The target, from a bacterial type I restriction endonuclease, has this sequence: MKKKHTEDRLEDAIEFELIHQGGYQKGNPEDYDREQALFPEQVLSFIQTTLPKPWKALQAIHKSDTKKVVLADLCKTLNSSGMLKVLRHGFKCFGKLRVAFFAPGNQKNPDSLKLYSENRLTITRQVKYDKAGNKPDLMLSVNGLPVVTVELKNPNSGQTLGIPEAFGH

The starting design, a 79-residue minibinder, has this one: MISFDELLDILNGDIDSQIKFLKWFVERLKKLGAEVEIKIRILIDGEPTYHVIIRDDDDGSYTLIIYDKNGEEIKRIKV

Predicted complex (target, then binder):
Amino acid sequence: MKKKHTEDRLEDAIEFELIHQGGYQKGNPEDYDREQALFPEQVLSFIQTTLPKPWKALQAIHKSDTKKVVLADLCKTLNSSGMLKVLRHGFKCFGKLRVAFFAPGNQKNPDSLKLYSENRLTITRQVKYDKAGNKPDLMLSVNGLPVVTVELKNPNSGQTLGIPEAFGH
Amino acid sequence: MISFDELLDILNGDIDSQIKFLKWFVERLKKLGAEVEIKIRILIDGEPTYHVIIRDDDDGSYTLIIYDKNGEEIKRIKV
Repeated sequence: MKKKHTEDRLEDAIEFELIHQGGYQKGNPEDYDREQALFPEQVLSFIQTTLPKPWKALQAIHKSDTKKVVLADLCKTLNSSGMLKVLRHGFKCFGKLRVAFFAPGNQKNPDSLKLYSENRLTITRQVKYDKAGNKPDLMLSVNGLPVVTVELKNPNSGQTLGIPEAFGH
Repeated sequence: MISFDELLDILNGDIDSQIKFLKWFVERLKKLGAEVEIKIRILIDGEPTYHVIIRDDDDGSYTLIIYDKNGEEIKRIKV
């Protein structure tokens, strides 16, 4: 089928360029948690790497439940405040945790530059997004937080690209 | 390129950044001779917004359409 071959080649080219020229990492679609709408292990890894002292304090309190509690508090703030505010300001979990670090305005501080360098952009293919049949071809994520989905459609498939579906998820 | 800072501008609703993002896809479509249409969802503030790239079969040009969170068209560009 030429139509499916063309879509796959475009997906491959986009992925290749983002990874090899854009600094993106390749994601694993099996790591996506549909209930939380994020990649839990990537989020937790970022927090542990960039905020080791807060993480240790949380471990002392929550022990084996630490990861579950952190993700629950993150999802609560995502639901109430939205992705942009969480990316900018983080969320409350005992103290305050961050999910991304922005470029420092003053480059004298090597610690701030190191934190900024820990941000990871990820491109993930074929993620099972929801039960409504939405399955984006590409998903772009920041530190395990999905921010963009991309669907490629063949115009000759009989499907229309009218008003996009699936708002309010 | 689609850097972290550019993604932030896109998520923040900057129209010029969103147009640049869509044009990035168009250039790849043209390079590969790909005849596919693209629907992009941006996940902000609990309500997704989206953009669409549609191919005109008559002249092979592309139309970029940016919608707001209410589904209202706010920008349309032919490239």

The site combines helices with a beta sheet. One target helix offers hydrophobic Leu10, Ile14 and Leu18 beside acidic Glu17, and the binder's second helix lies against it. The binder's first helix meets a patch around target Phe102, Leu121 and Val142, while its first strand and the preceding loop pair with the target backbone from Val147 to Lys153. Structures and binding changes alike are computed here, with nothing measured in a lab. A script picks the mutations, and each design is built on and compared with the best so far, the incumbent.

Would the Glu37Asp/Lys39Asp/Gly46Ala variant hurt the binder's grip on the target? Yes, it is predicted to weaken binding. Binder Lys39 forms a salt bridge with target Glu151. Aspartate keeps the backbone hydrogen bond but loses the bridge, and an acid plausibly suits this acidic neighbour poorly. Binder Asp37 retains the old contacts, and position 46 makes no lasting contact either way.

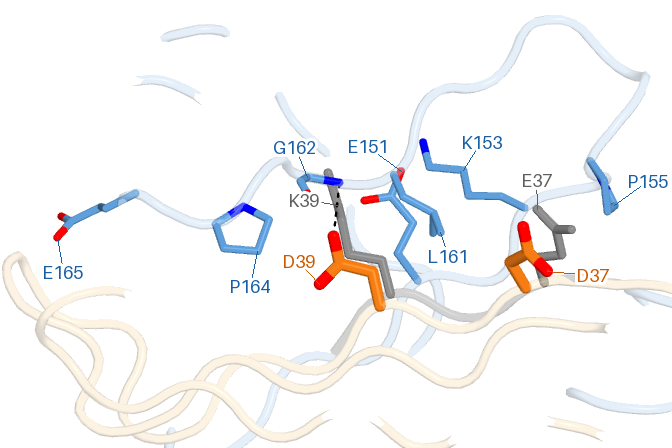
Lys39Asp and Glu37Asp near target Glu151, Lys153 and Leu161, with old side chains gray, new ones orange and target residues blue. The close-ups each come from a single predicted structure, whose polar contacts are dashed; the discussion ignores those that don't recur across predictions.

What does Ser3Gly/Phe4Gly/Glu37Asp do to the binder's affinity? It lowers the predicted affinity sharply. Binder Phe4 nestles among target Ala100, Tyr116, Asn119, Leu121 and Val142, and glycine has no side chain to fill that space. The emptied pocket is the likeliest cause, although consecutive glycines may also loosen the start of the helix.

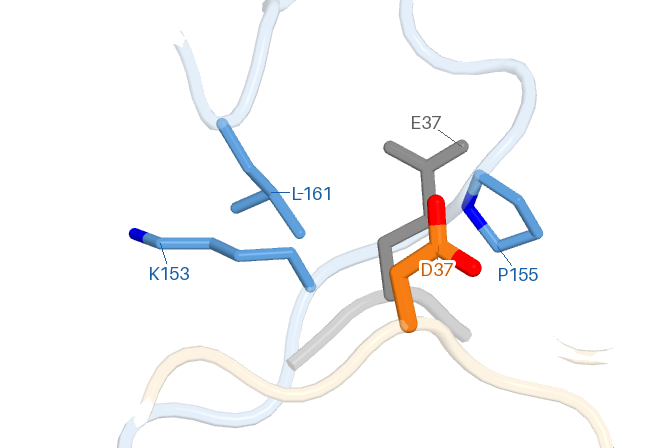
Glu37Asp beside target Lys153, Pro155 and Leu161.

Suppose we only have budget for variants that improve binding. Does Leu8Met/Trp24Asn/Ile38His qualify? It doesn't; predicted binding falls a long way. Binder Met8 reaches more of the target and His38 still meets target Leu152, but Asn24 gives up the tryptophan's hold on target Ile14, Glu17 and Leu18, and the binder shifts. Losing that broad ring probably outweighs any gain.

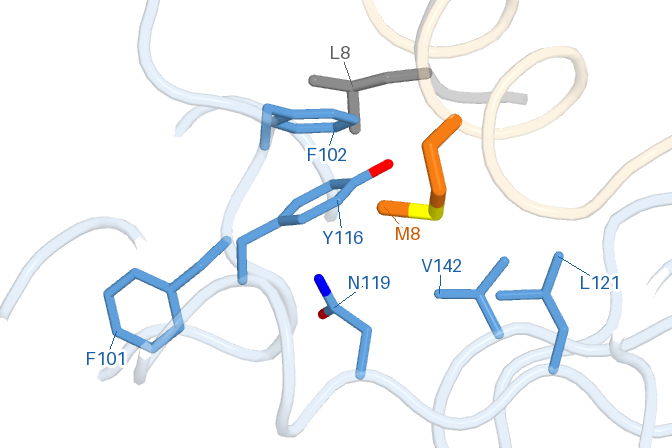
Leu8Met among target Phe102, Tyr116, Leu121 and Val142, with the old binder overlaid on the new pose.

Is Trp24Lys/Pro48Val/Tyr50Met likely to make the binder stickier? No, it is predicted to be far less sticky. Binder Lys24 fails to replace the tryptophan's contacts, even with target Glu17 available as a charge partner. Binder Met50 also loses the tyrosine's packing against target Pro164 and Phe167, so either missing ring could contribute.

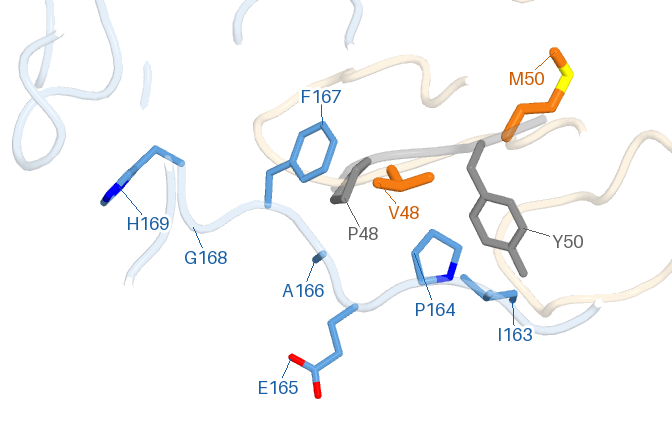
Tyr50Met and Pro48Val near target Pro164, Phe167 and His169.

Does Phe21Leu/Leu29Val/Ala34Lys sacrifice binding strength? Yes, predicted strength drops. Binder Phe21 rests on target Leu140 and Val148, whereas leucine only grazes Val148. Binder Val29 similarly withdraws from target Leu10, and Lys34 adds no firm contact. The smaller side chains seem too short for these surfaces, even though they remain hydrophobic.

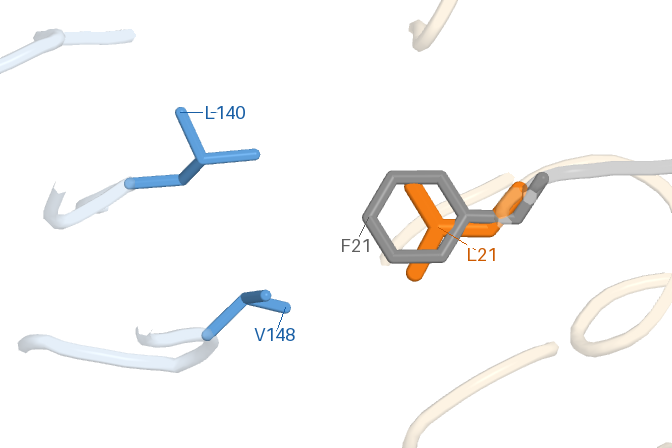
Phe21Leu beside target Leu140 and Val148.

Should we expect Glu37Val/Tyr67Leu to keep, gain or lose binding? It is expected to lose binding. Binder Val37 drops the backbone hydrogen bond to target Lys153 and the packing against Pro155 and Leu161, while binder residue 67 moves from target Pro164 to Phe167. Valine has the same backbone groups as glutamate, so the lost bond may reflect the accompanying shift in pose.

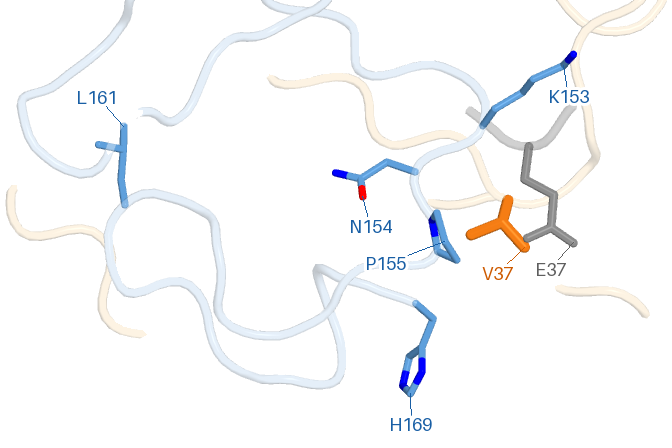
Glu37Val near target Lys153, Pro155 and Leu161.

Would Ile38Asp/Leu43Gln/Asp45Leu hurt the binder's grip? No, the modelled grip improves, and this design becomes the incumbent. The binder's strand slides along its partner. Its Leu45 takes over the former role of Leu43, covering target Pro146 and Val147 and bonding to the Val147 backbone. Binder Gln43 now bonds to target Thr149 through both backbone and side chain, and lies against target Phe167. The new pairing apparently more than repays the backbone bonds lost at binder positions 37 and 39 and the packing of position 38 on target Leu152, though no single mutation can claim the credit.

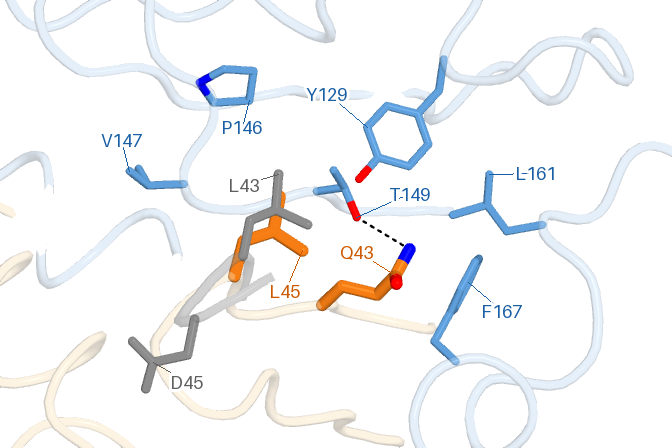
Leu43Gln and Asp45Leu near target Pro146, Val147, Thr149 and Phe167, with the old binder overlaid on the new pose.

What does Asp5Glu/Leu32Asn do to affinity? It raises the predicted affinity, and both mutations are carried forward in a new incumbent. Binder Glu5 keeps the hydrogen bond to target Tyr116 and, being longer, also leans against it. Binder Asn32 stays on target Leu10 but leaves Arg9, and binder Ala34 settles against Leu10 too. Either mutation could be responsible.

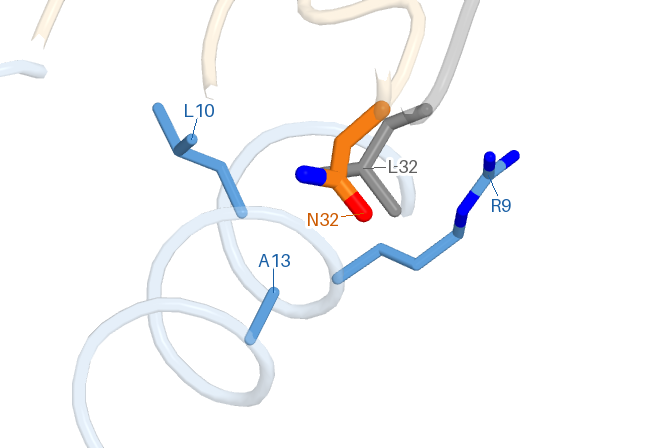
Leu32Asn beside target Arg9, Leu10 and Ala13.

If only improved binding earns a place, does Asn12Ala/Arg41Lys/Pro48Phe qualify? It doesn't; computed binding goes down steeply. Binder Ala12 loses contact with target Leu84 and holds Arg88 only through a backbone bond. Binder Lys41 preserves the arginine's backbone pairing with target Glu151 but lets go of Glu165. Both losses may matter, while binder Phe48 finds no partner.

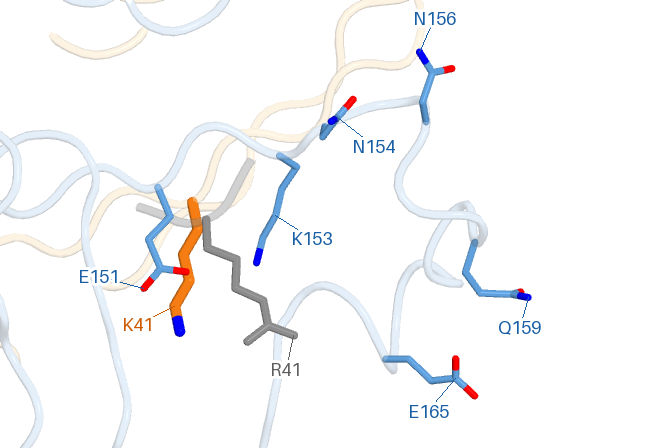
Arg41Lys near target Glu151, Lys153 and Glu165.

Is Phe25Ile/Glu47Ser/Gly71Leu likely to make the binder stickier? No, the prediction is much less sticky. Binder Phe25 spans target Ile14 and Val150, linking helix and strand, whereas isoleucine merely brushes Ile14. Binder Ser47 also gives up target Leu84, and position 71 stays out of the interface. The ring's reach looks important.

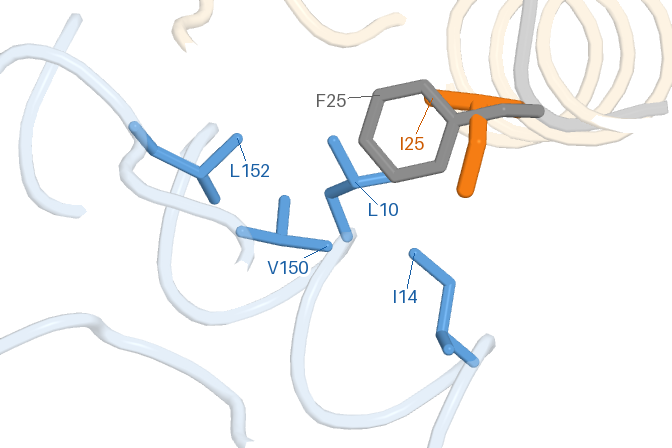
Phe25Ile among target Leu10, Ile14, Val150 and Leu152.

Does Glu5Phe/Leu8Val/Phe25Tyr sacrifice binding strength? Yes, a great deal, by prediction. Binder Phe5 cannot form the glutamate's hydrogen bond to target Tyr116, but binder Val8 still meets target Phe102, and Tyr25 keeps its predecessor's partners while adding target Leu10. A hydroxyl in these oily surroundings could be costly, though the contacts alone hardly explain so large a fall.

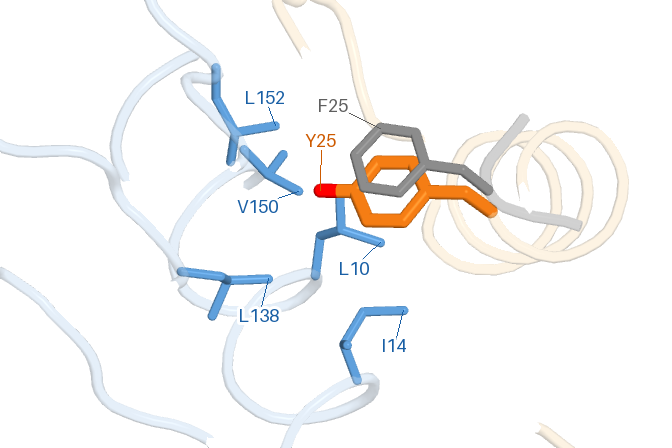
Phe25Tyr among target Leu10, Ile14, Leu138 and Val150.

Is Arg41Lys/Ile44Val expected to keep, gain or lose binding? It is expected to lose heavily. Binder residue 44 only skims target Val147 in either form. Binder Lys41 again leaves target Glu165, this time touching Pro164. Arginine's broad, charged tip may suit the acidic Glu151 and Glu165 better, but the visible change is small for such an outcome.

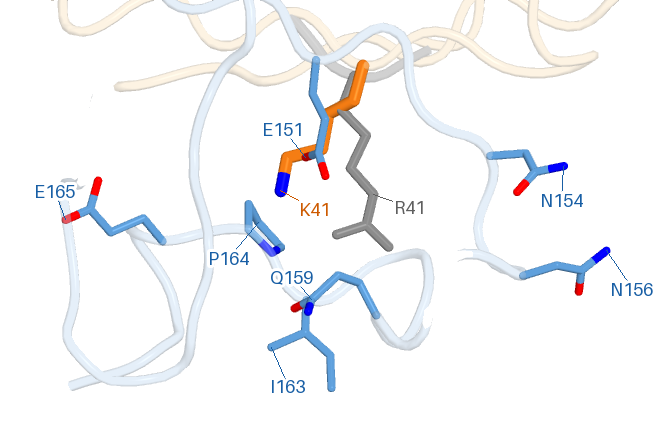
Arg41Lys near target Glu151, Pro164 and Glu165.

Would Ile2Arg/Asp38Ser/Ile42Leu hurt the binder's grip? Yes, modelled binding weakens greatly. Binder Ile2 lies against target Leu18 and makes a backbone hydrogen bond to target Tyr24, and arginine does neither. Binder Leu42 still covers target Val150, and Ser38 makes only glancing contacts. A charge in place of a hydrophobic anchor is a reasonable suspect, though binder Phe21 also slips off target Val148.

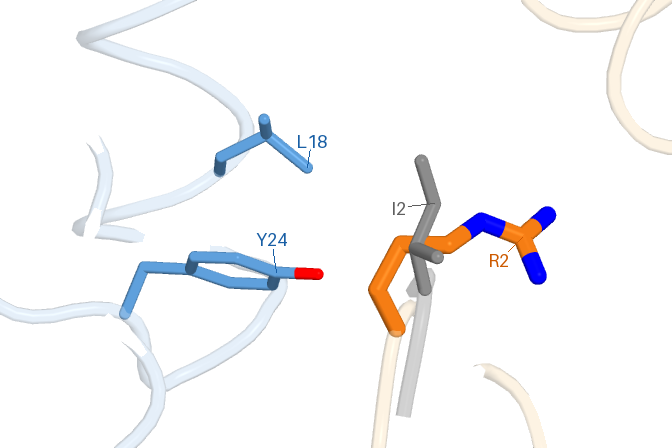
Ile2Arg beside target Leu18 and Tyr24.

What does Lys39Pro/Gly46Ser do to affinity? Nothing meaningful; predicted affinity holds steady, and the incumbent stays. Since the strand slid, binder position 39 no longer pairs with target Glu151, which may be why it accepts proline, a residue lacking a backbone hydrogen bond donor. Binder position 46 likewise has little contact to lose.

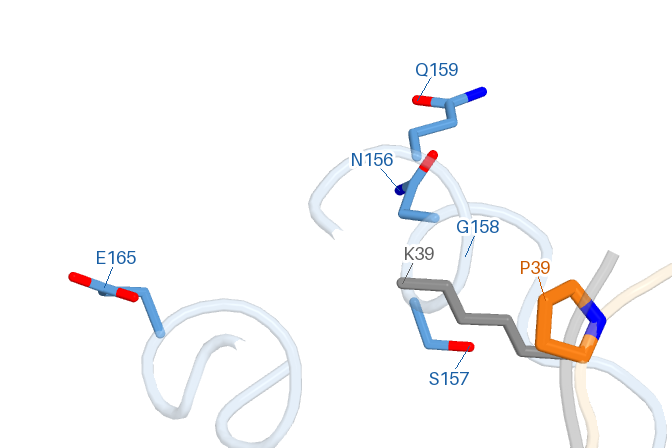
Lys39Pro near target Asn156, Gln159 and Glu165.

With a budget only for better binding, does Phe4Leu/Glu5Ala/Asn12Ser qualify? It doesn't; predicted binding is flat, so the mutations are left behind. Unlike the earlier glycine, binder Leu4 still occupies the pocket at target Phe102, Leu121 and Val142. Binder Ala5 and Ser12 lose the hydrogen bonds to target Tyr116 and Arg88. Those bonds appear dispensable here, which cautions against blaming them for earlier losses.

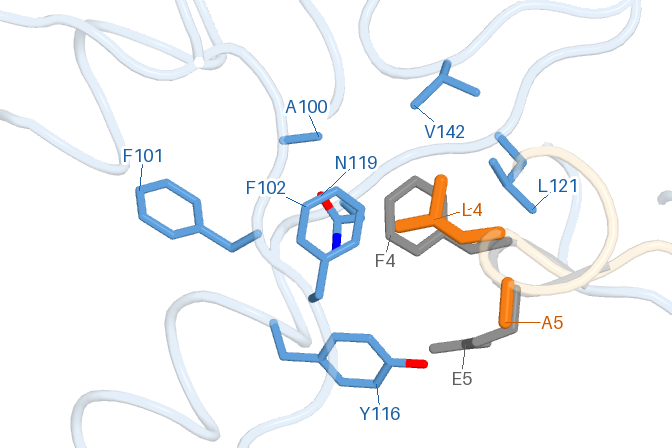
Phe4Leu and Glu5Ala near target Phe102, Tyr116, Leu121 and Val142.

Is Glu5Arg/Trp24Thr/Asp38Lys likely to make the binder stickier? No, it is computed to be far less sticky. Binder Thr24 abandons target Ile14, Glu17 and Leu18, including the tryptophan's hydrogen bond to Glu17, and the pose moves. Binder Arg5 trades target Tyr116 for the Ala103 backbone, and binder Lys38 scarcely engages. Once more, suspicion falls on the missing tryptophan.

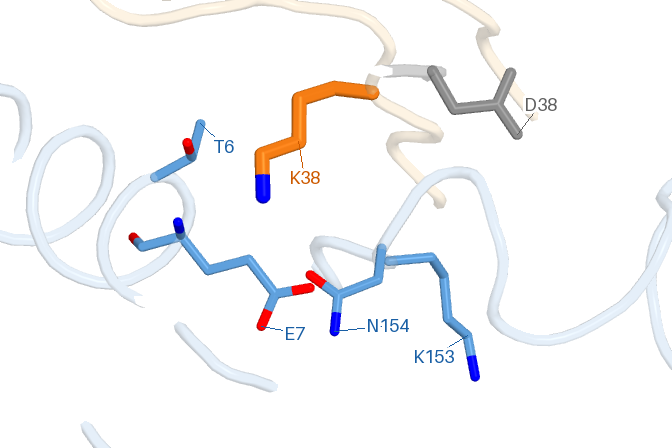
Asp38Lys near target Thr6, Glu7, Lys153 and Asn154, with the old binder overlaid on the new pose.

Does Gln18Ser/Arg41Lys sacrifice binding strength? Yes, predicted strength declines. Binder position 18 has no stable contact before or after, while Lys41 keeps its backbone bond but no longer packs against target Glu151 or Glu165. Every design carrying this lysine fares worse, which suggests that positive charge alone cannot replace arginine, although the mutation is never tested by itself.

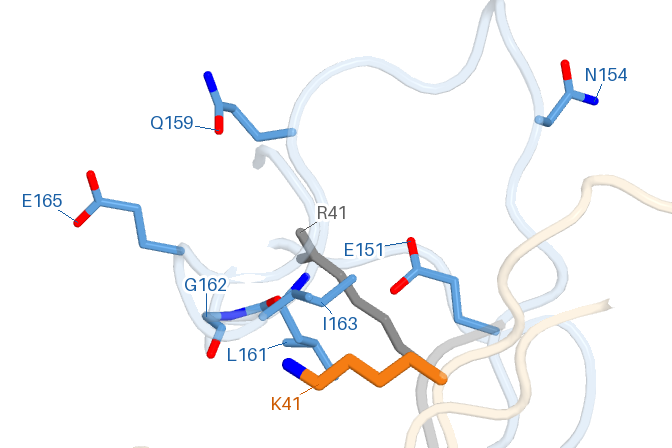
Arg41Lys near target Glu151, Leu161 and Glu165.

Should Ala34Leu/Ile53Thr/Tyr67Trp keep, gain or lose binding? A large loss is predicted. Binder Leu34 still touches target Leu10, but Trp67 loses the tyrosine's contact with target Phe167, so a bigger ring need not pack better. Binder position 53 makes no lasting target contact, and a polar threonine there might instead disturb the binder's own fold.

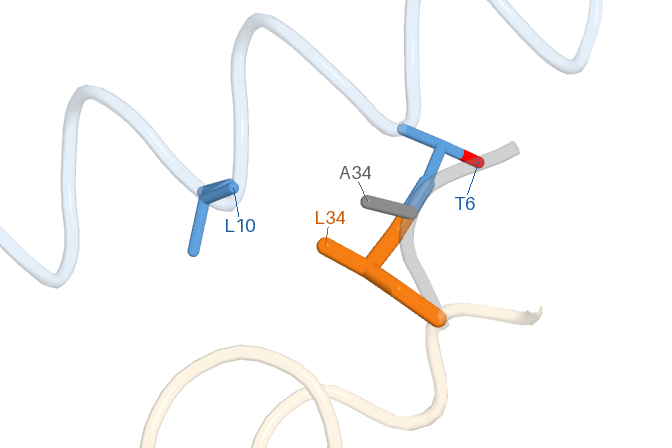
Ala34Leu beside target Thr6 and Leu10.

The best design overall carries Asp5Glu/Leu32Asn/Ile38Asp/Leu43Gln/Asp45Leu. It is predicted to bind better than the start, with a confidently modelled interface, and its sequence is: MISFEELLDILNGDIDSQIKFLKWFVERLKKNGAEVEDKIRIQILGEPTYHVIIRDDDDGSYTLIIYDKNGEEIKRIKV

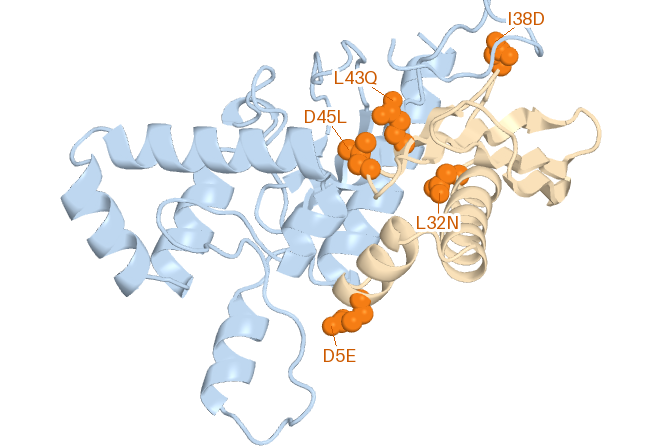
The whole final complex, with the target pale blue, the binder pale orange and side chains that differ from the start as orange spheres.

So what does this target want from a binder? The predictions favor large hydrophobic side chains against its helix and sheet: binder Trp24 over target Ile14, Glu17 and Leu18, binder Phe25 between target Ile14 and Val150, and binder Phe21 and Leu29 on target Val148 and Leu10, respectively. They also favor a hydrophobic residue at binder position 2, and phenylalanine or leucine at position 4 to fill the pocket around target Leu121.

Along the target's strand, they favor backbone pairing supported by suitable side chains: binder Arg41 at target Glu151, polar Gln43 at target Thr149, and hydrophobic Leu45 at target Val147. Binder positions 5, 12, 39 and 46 appear to tolerate some substitutions in this arrangement.

The predictions argue against emptying the pocket at binder position 4, replacing the rings at 21, 24 and 25, putting a charge at 2, or exchanging Arg41 for lysine. Because the mutations come in groups, each preference remains an inference from computed complexes.